Designing a minibinder for a rattlesnake CDK inhibitor 3

How can a small protein cover greasy side chains while accommodating the charges beside them? That is the problem at this site on cyclin-dependent kinase inhibitor 3 isoform X2 from Crotalus tigris. Every structure and binding verdict here comes from computation, not measurement.

The target, possibly a single domain: MSLTHQMRSPWGKNRHLFKYPGCRFKNIKRNLQKDIDELKSHGVLDVFVLCTKRELIKYRVPHLVETYQNYGITVHHHPISDGSTPDIARCCVILNELRNCLENKRKITIHCYGGLGRSCLMEACLLLQISDTVTPQQAIDCVRELRGSGAIQTLKQYNFLYDFPETLATYLATESKQPRSVSR

The 64-residue starting binder: QSEKLLAAFEYEVDNGSLVNLAIFRTKVIVEIVRPDGSKIEKEYDLKDPSNTLASIVRKAFELA

This is the structural model for those sequences.
């Protein structure tokens, strides 16, 4: 069971990886069909897309989600602005869907255009959620080894990760579904 | 009795090898599958303070 097949790592000097669907600098031989064939060849059944609709238009793939669906890939579209974070409720939705894929033995990939930050943010959150002993810095260090030194780049993303264990615990406590009516 | 799998990551390195990390509460199992079909498997005890997730990933990529 695995959360698998993130976009190719930027470990090398090439800052503009060919793995992003439809985004190799306009004169690319790659197309969306080729990217889908590659995902399917790795056994990927589910794709998490963190790109906003504006980004999909900007990168000239406005029908990306529909195209994945037409090729039998389950799409989890959760827009997050580049360089930003989801709120905790959205983060939990994404994490629940990731865990459901794991429990059902479905391979997934997570991608975002323009950079690694959002996908690596979600990977780090997953590490923090599944282990009581992983610190935010340890999660960041792990995703940097997996994806490269640029994996978490914005202060907003760092602060979200450092606050995440407490924010999650508070959120889950209040989500136990009793509007407490205890205001203060 | 086997521990519950908490997360798993699969990463393809440039030489075509697949690096799989299976994360459990107390351990990480690394499996590396090379293009010729050969496999390497290592287990890292997370109770050992020298075994951080980052160090395990680094060692896994060095083995690939």
């Amino acid at each position: 069971m695995s959360l698998t097949h993130q976009m190719r790592s930027p470990w090398g000097k090439n800052r503009h990886l060919f793995k992003y669907p439809g985004c190799r600098f306009k004169n690319i031989k790659r197309n969306l069909q080729k990217d889908i064939d590659e995902l399917k060849s790795h056994g990927v059944l589910d794709v998490f897309v963190l790109c906003t609709k504006r980004e999909l238009i900007k990168y000239r793939v406005p029908h990306l989600v529909e195209t994945y669906q037409n090729y039998g890939i389950t799409v989890h579209h959760h827009p997050i602005s580049d360089g930003s974070t989801p709120d905790i409720a959205r983060c939990c939705v994404i994490l629940n869907e990731l865990r459901n894929c794991l429990e059902n033995k479905r391979k997934i990939t997570i991608h975002c255009y323009g950079g690694l930050g959002r996908s690596c943010l979600m990977e780090a959150c997953l590490l923090l959620q599944i282990s009581d002993t992983v610190t935010p810095q340890q999660a960041i260090d792990c995703v940097r080894e997996l994806r490269g030194s640029g994996a978490i780049q914005t202060l907003k993303q760092y602060n979200f990760l450092y606050d995440f264990p407490e924010t999650l615990a508070t959120y889950l406590a209040t989500e136990s579904k009793q509007p407490r009516s205890v205001s203060r | 009795q086997s521990e519950k799998l908490l997360a798993a990551f699969e990463y393809e390195v440039d030489n075509g090898s697949l690096v799989n990390l299976a994360i459990f509460r107390t351990k990480v199992i690394v499996e590396i599958v090379r293009p010729d079909g050969s496999k390497i498997e290592k287990e890292y005890d997370l109770k050992d303070p020298s075994n951080t997730l980052a160090s395990i990933v680094r060692k896994a990529f060095e083995l690939a």

The binder's first strand rests Leu6 and Phe9 against the target's Ile130 and Leu127, respectively. Its helix lays Leu53, Ala54, Val57, Arg58 and Phe61 along the target's Asp141, Cys142, Glu145 and Leu146. This design is the first lead, and each mutant is built from and compared with the current lead.

Problem: What is the predicted binding outcome of Y11S, in the first strand?

Solution: A large improvement. Tyr11 only grazes the target's Leu146, whereas serine hydrogen-bonds to that residue's backbone and to the target's Arg147. The binder shifts: its Phe9 reaches Leu146 and its Glu10 backbone bonds to Arg147, though its Glu12 loses a hydrogen bond. A small hydroxyl side chain probably lets the strand settle closer. This mutant becomes the current lead.

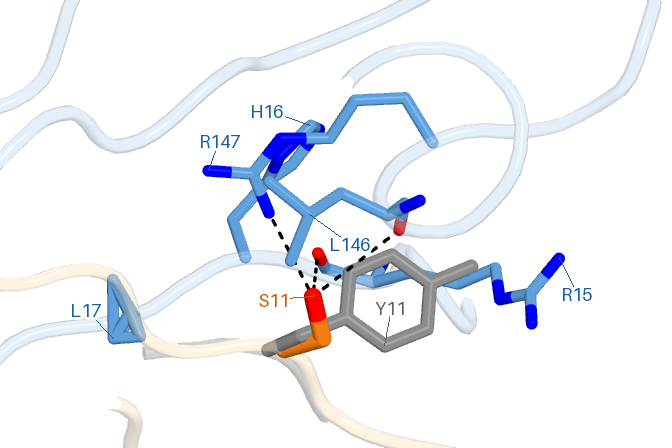
Y11S near the target's Leu146 and Arg147, old binder overlaid on the new pose, with the old side chain gray, the new orange and target residues blue. Throughout, dashed lines are the polar contacts of just the one model drawn; the text follows the consensus of the predictions, so the two can differ.

Problem: Classify L5K, F9Y and E12S together as enhancing, reducing or neutral for predicted affinity.

Solution: Strongly reducing, with no reliable pose. The binder's Leu5 and Glu12 only brush the target, but Phe9 sits against its Glu123, Leu127 and Leu146. An added hydroxyl may fit poorly there, though the mutations cannot be separated.

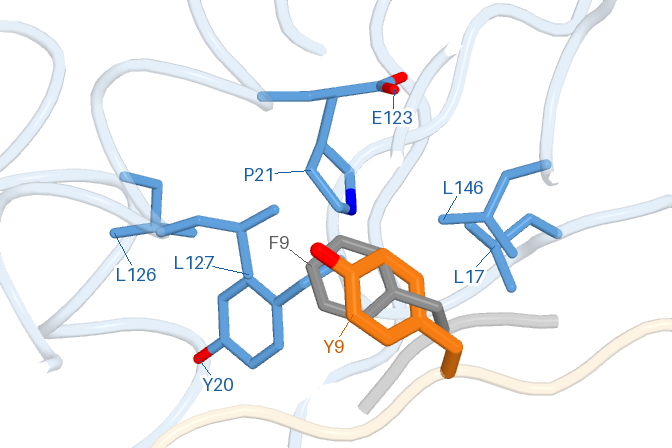
F9Y with the target's Glu123, Leu127 and Leu146.

Problem: After L53I, in the helix, is the binder predicted to attach better?

Solution: No, much less well. Both side chains lie against the target's Cys142, and the binder's Ile23 even gains contact with the target's Ile130. The contacts do not explain the loss, though isoleucine's early branch may suit the helix less.

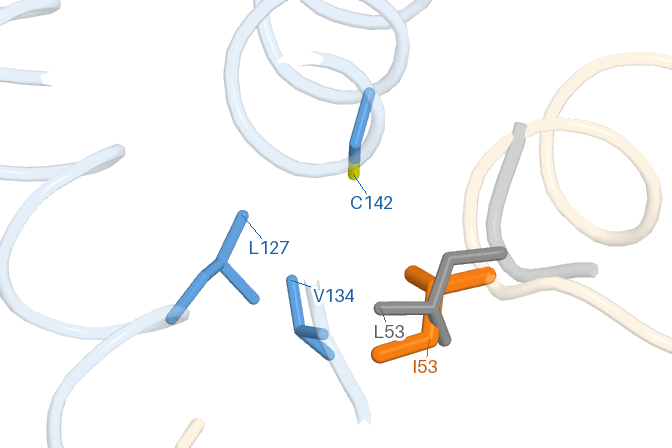
L53I with the target's Leu127, Val134 and Cys142.

Problem: Sort S11E by its prediction: stronger binder, weaker binder or no change.

Solution: Much weaker. Glutamate forms a salt bridge with the target's Arg147, but serine's hydrogen bonds go, as does the binder's Glu10 backbone bond to Arg147. The longer side chain seems to displace the strand.

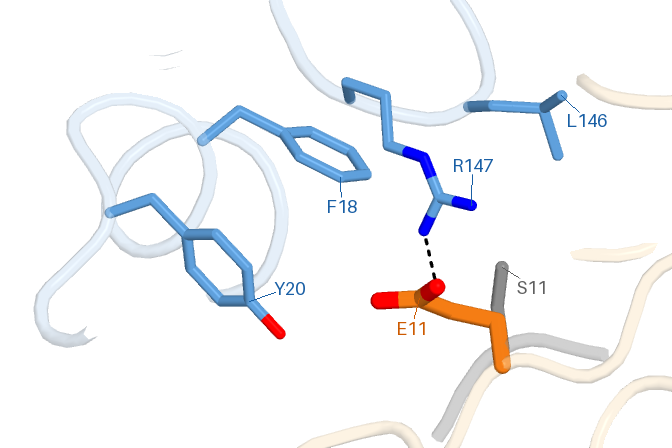
S11E near the target's Leu146 and Arg147, old binder overlaid on the new pose.

Problem: What do E10R, R58K and F61Y do to predicted binding?

Solution: They reduce it greatly, leaving placement uncertain. In the lead, Glu10 touches the target's Phe18, Arg58 pairs with its Glu145, and Phe61 covers its Leu146. Charge reversal near the target's Arg147 is one suspect, but strand and helix change together.

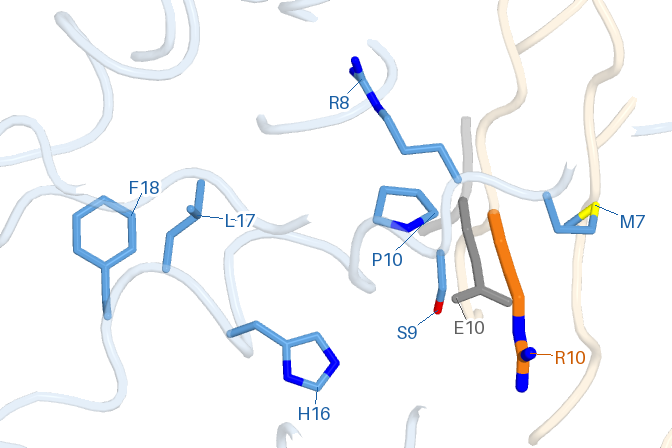
E10R with the target's Leu17 and Phe18.

Problem: Is A8V, in the first strand, expected to enhance affinity, reduce it or be neutral?

Solution: It reduces it sharply. Neither side chain touches the target steadily, yet the binder moves. Its Leu53 reaches the target's Val134, while its Ser11 loses the bond to the target's Leu146 backbone. The extra bulk probably acts indirectly.

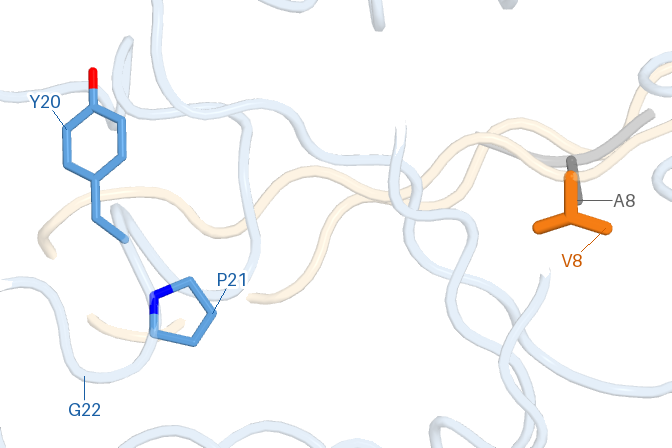
A8V with the target's Tyr20, Pro21 and Gly22.

Problem: Does the modelled binder attach better with L6A, E10Q and S11W?

Solution: No, far less well, and no dependable pose emerges. The mutations shorten the binder's contact with the target's Ile130, remove a charge, and replace the hydrogen-bonding serine with a large ring. Any could contribute.

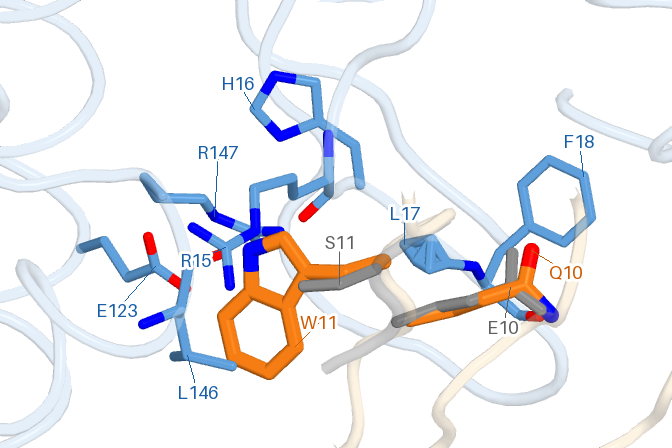
S11W and E10Q overlaid on the earlier pose, near the target's Phe18, Leu146 and Arg147.

Problem: Is the F9E, E31L, K39Q mutant predicted to be stronger, weaker or unchanged?

Solution: Much weaker. The binder's Glu9 pairs with the target's Arg147, but gives up its Leu127 and approaches its like-charged Glu123. The binder shifts, and Ser11 loses its Arg147 bond. Leu31 and Gln39, in the third and fourth strands, gain contacts around the target's Trp11 and Met7, respectively. Replacing a greasy ring with an acid is a plausible cause, though not tested alone.

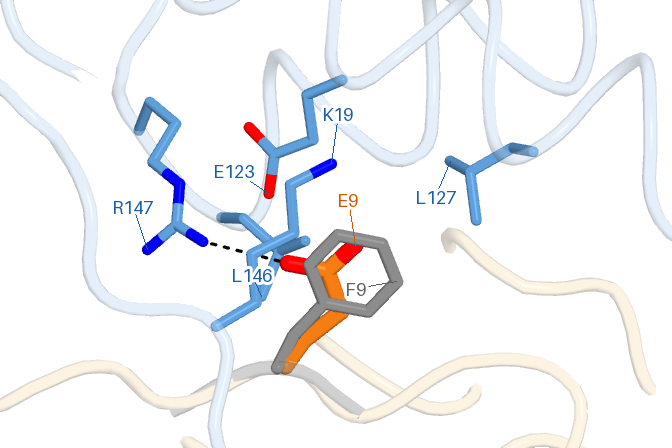
F9E near the target's Glu123, Leu127 and Arg147, old binder overlaid on the new pose.

Problem: What binding outcome is computed for N20E, D48Q and F61K?

Solution: An improvement. Phe61 lay against the target's Leu146; lysine instead hydrogen-bonds to the backbone of the target's Glu145 and Leu146, plausibly capping that helix end. The binder's Glu20, in the second strand, newly touches the target's Arg8, while loop residue 48 still makes no steady contact. The pose shifts and Ser11 loses its Arg147 bond. Credit belongs to the set, which joins Y11S in the current lead.

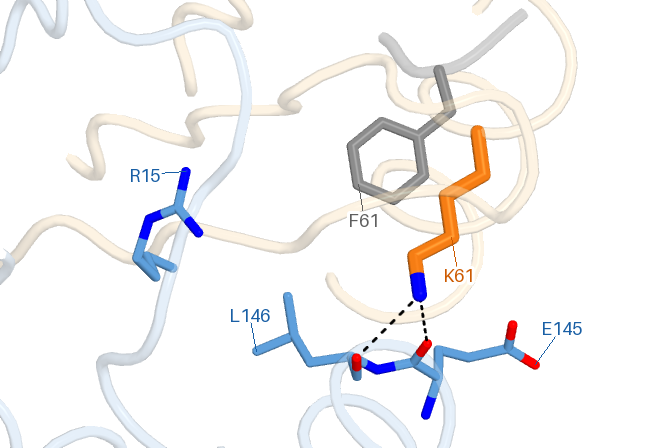
F61K with the target's Glu145 and Leu146.

Problem: Classify the predicted effect of L18P, V19L and R25K on affinity.

Solution: Strongly reducing, without a trustworthy pose. Of these binder residues, only Leu18 even grazes the target, at Ser9. Proline lacks a backbone NH and may disrupt the binder's second strand.

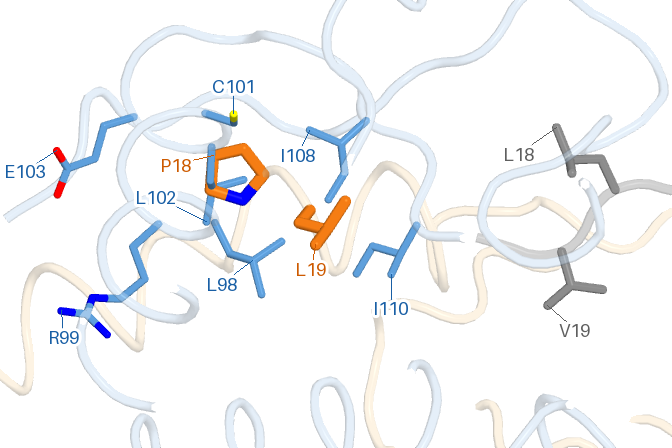
L18P and V19L overlaid on the earlier pose, near the target's Leu98 and Leu102.

Problem: Is attachment expected to improve after V33E, in the third strand?

Solution: No, it worsens greatly, and placement becomes unreliable. Val33 has no steady target contact, so the interface offers no explanation. Glutamate may unsettle the binder's own sheet.

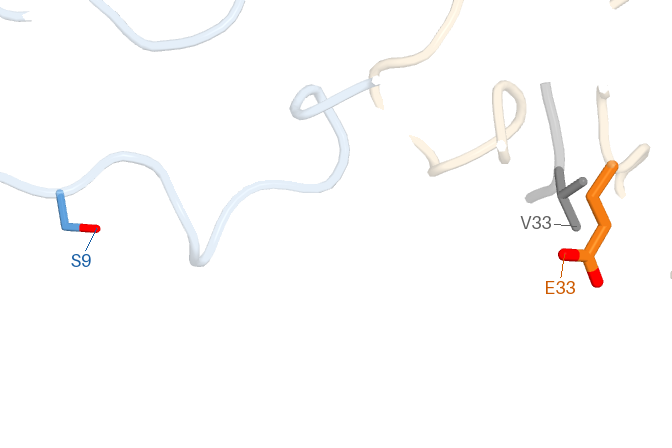
V33E with the target's Ser9.

Problem: Sort R25K alone into predicted stronger, weaker or unchanged binding.

Solution: No real change, although the pose shifts. This binder loop position keeps its positive charge and makes no steady target contact either way. That points toward L18P or V19L in the earlier triple mutant. The current lead keeps Arg25.

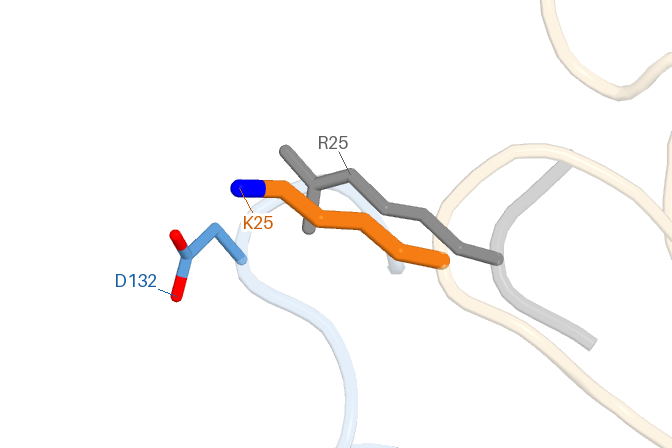
R25K with the target's Asp132.

Problem: What is the predicted outcome of A8L, I23E and R25M?

Solution: A large reduction, with no settled pose. The binder's Ile23 skims the target's Leu127 and Ile130, an unwelcoming neighborhood for an acid. Enlarging the binder's Ala8 is also suspect, given A8V.

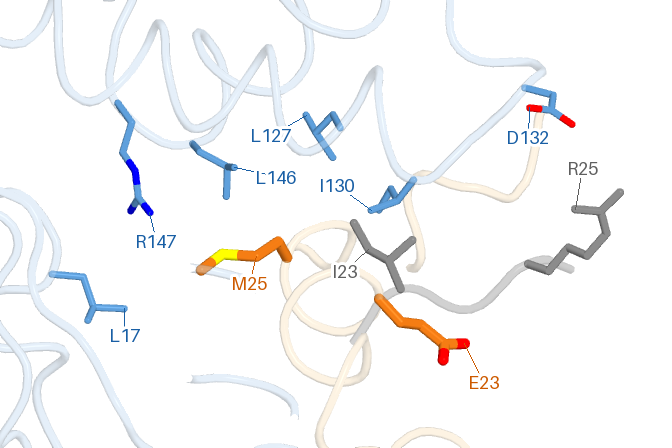
R25M and I23E overlaid on the earlier pose, near the target's Leu127, Ile130 and Asp132.

Problem: Are S11F, V33T and E62K together enhancing, reducing or neutral for computed affinity?

Solution: Strongly reducing. Phe11 touches the target's Leu146 but cannot replace serine's hydrogen bond. As the binder moves, its Glu10 loses the bond to the target's Arg147, and its Lys61 trades the Leu146 bond for a salt bridge with the target's Glu145. Binder positions 33 and 62 make no steady contact. The result fits a need for smallness at position 11, without isolating it.

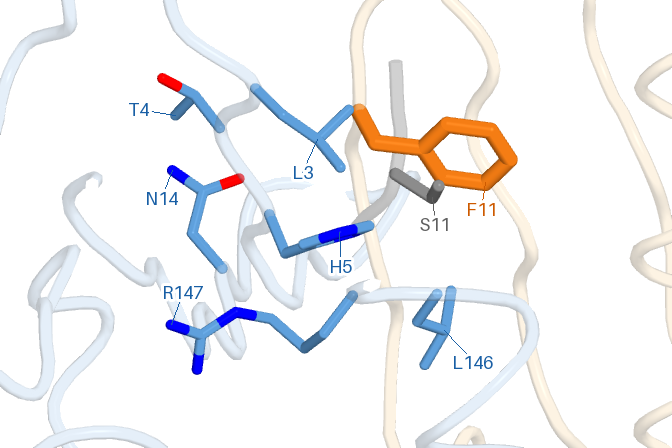
S11F with the target's Leu146 and Arg147.

Problem: With E12W, E20W and I23W, is the binder predicted to attach better?

Solution: No, much less well. The binder's Trp23 spreads over the target's Leu127, Ile130, Ser131 and Val134, but Trp12 barely reaches the target and Trp20 loses glutamate's contact with the target's Arg8. The binder's Phe9 also leaves the target's Glu123. The added bulk may force a poorer fit.

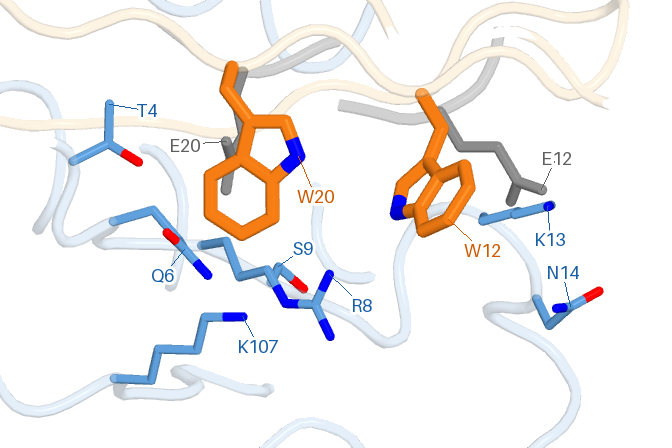
E12W and E20W with the target's Arg8, Lys13 and Asn14.

Problem: Do L6I, A8L and E10F give a predicted stronger binder, a weaker one or no change?

Solution: A much weaker one, with no credible pose. In the lead, Leu6 touches the target's Ile130, and Glu10 its Met7, Leu17 and Arg147. Reshaping this closely fitted strand probably disturbs it, but no single mutation can be blamed.

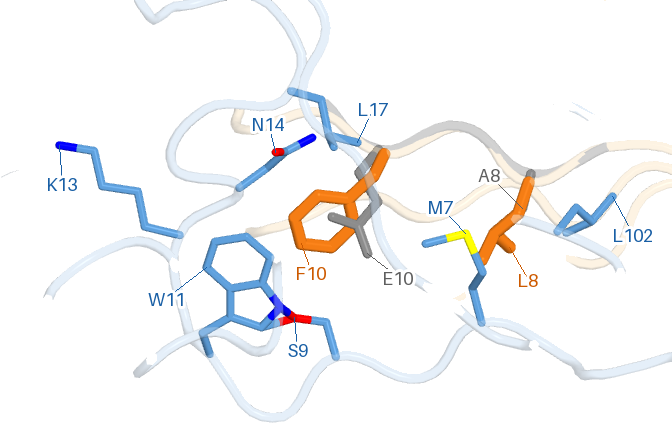
E10F and A8L overlaid on the earlier pose, near the target's Met7 and Leu17.

Problem: How does E41R, in the fourth strand, affect modelled binding?

Solution: It brings a large reduction. Neither residue contacts the target steadily, yet the pose shifts and the binder's Lys61 loses its bond to the target's Leu146 backbone. How the charge reversal causes this is unclear.

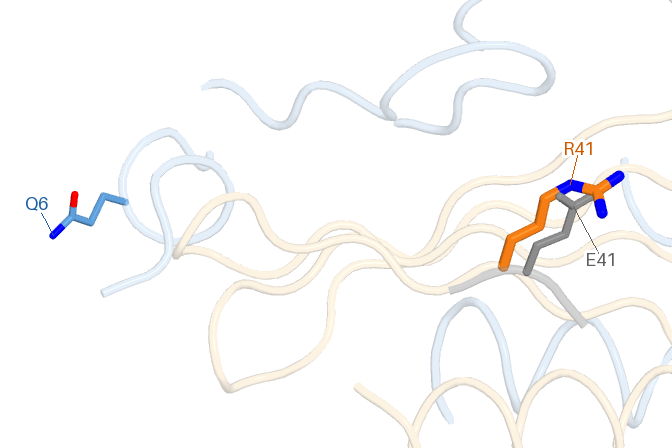
E41R with the target's Gln6.

Problem: Classify K4D, F9N and V57F together by predicted affinity.

Solution: Strongly reducing, with placement unresolved. The binder's Lys4 has no steady contact, but Phe9 and Val57 both meet the target's Leu146. Making one polar and the other bulky may spoil that shared packing.

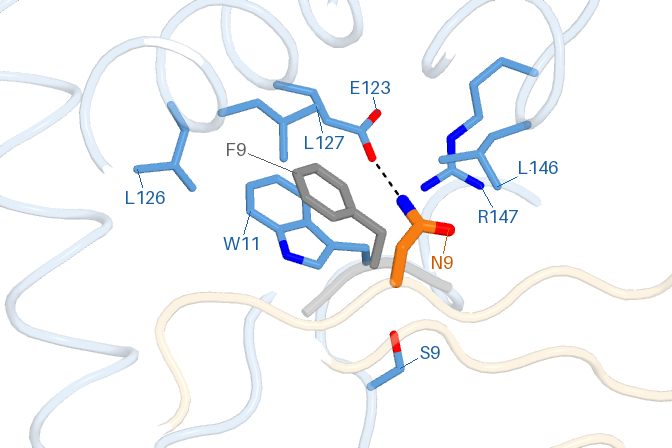
F9N with the target's Glu123, Leu127 and Leu146.

The best design carries Y11S, N20E, D48Q and F61K. It is predicted to bind far better than the start, with a confidently modelled interface.

Its sequence: QSEKLLAAFESEVDNGSLVELAIFRTKVIVEIVRPDGSKIEKEYDLKQPSNTLASIVRKAKELA

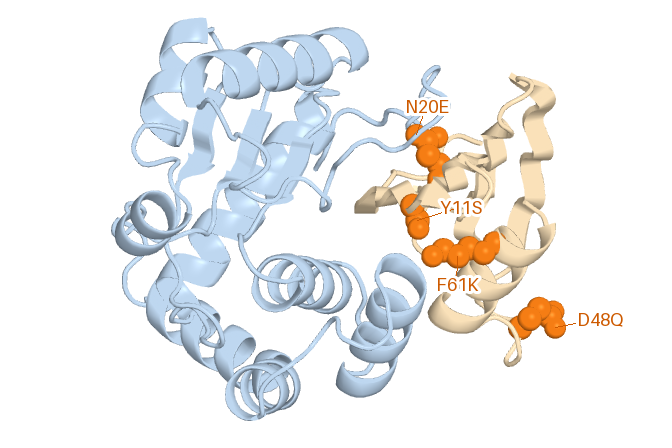
The final complex, with the target pale blue, the binder pale orange and side chains that differ from the start as orange spheres.

The predictions favor a binder that combines hydrophobic packing with backbone hydrogen bonds. Its Leu6 covers the target's Ile130, Phe9 covers Leu127 and Leu146, Leu53 meets Cys142, and Val57 meets Glu145 and Leu146. Beside these, a small serine at binder position 11 bonds to the target's Leu146 backbone, and the binder's Glu10 backbone bonds to the target's Arg147. Binder Lys61, bonding to the target's Glu145 and Leu146 backbone, and binder Glu20, against the target's Arg8, are favored as part of a set.

The predictions discourage larger side chains at binder positions 8 and 11, isoleucine at 53 and, less certainly, polar replacements for Phe9. They give no reason to trade backbone hydrogen bonds for salt bridges, and they favor keeping the binder's Val33 and Glu41, even though neither steadily touches the target.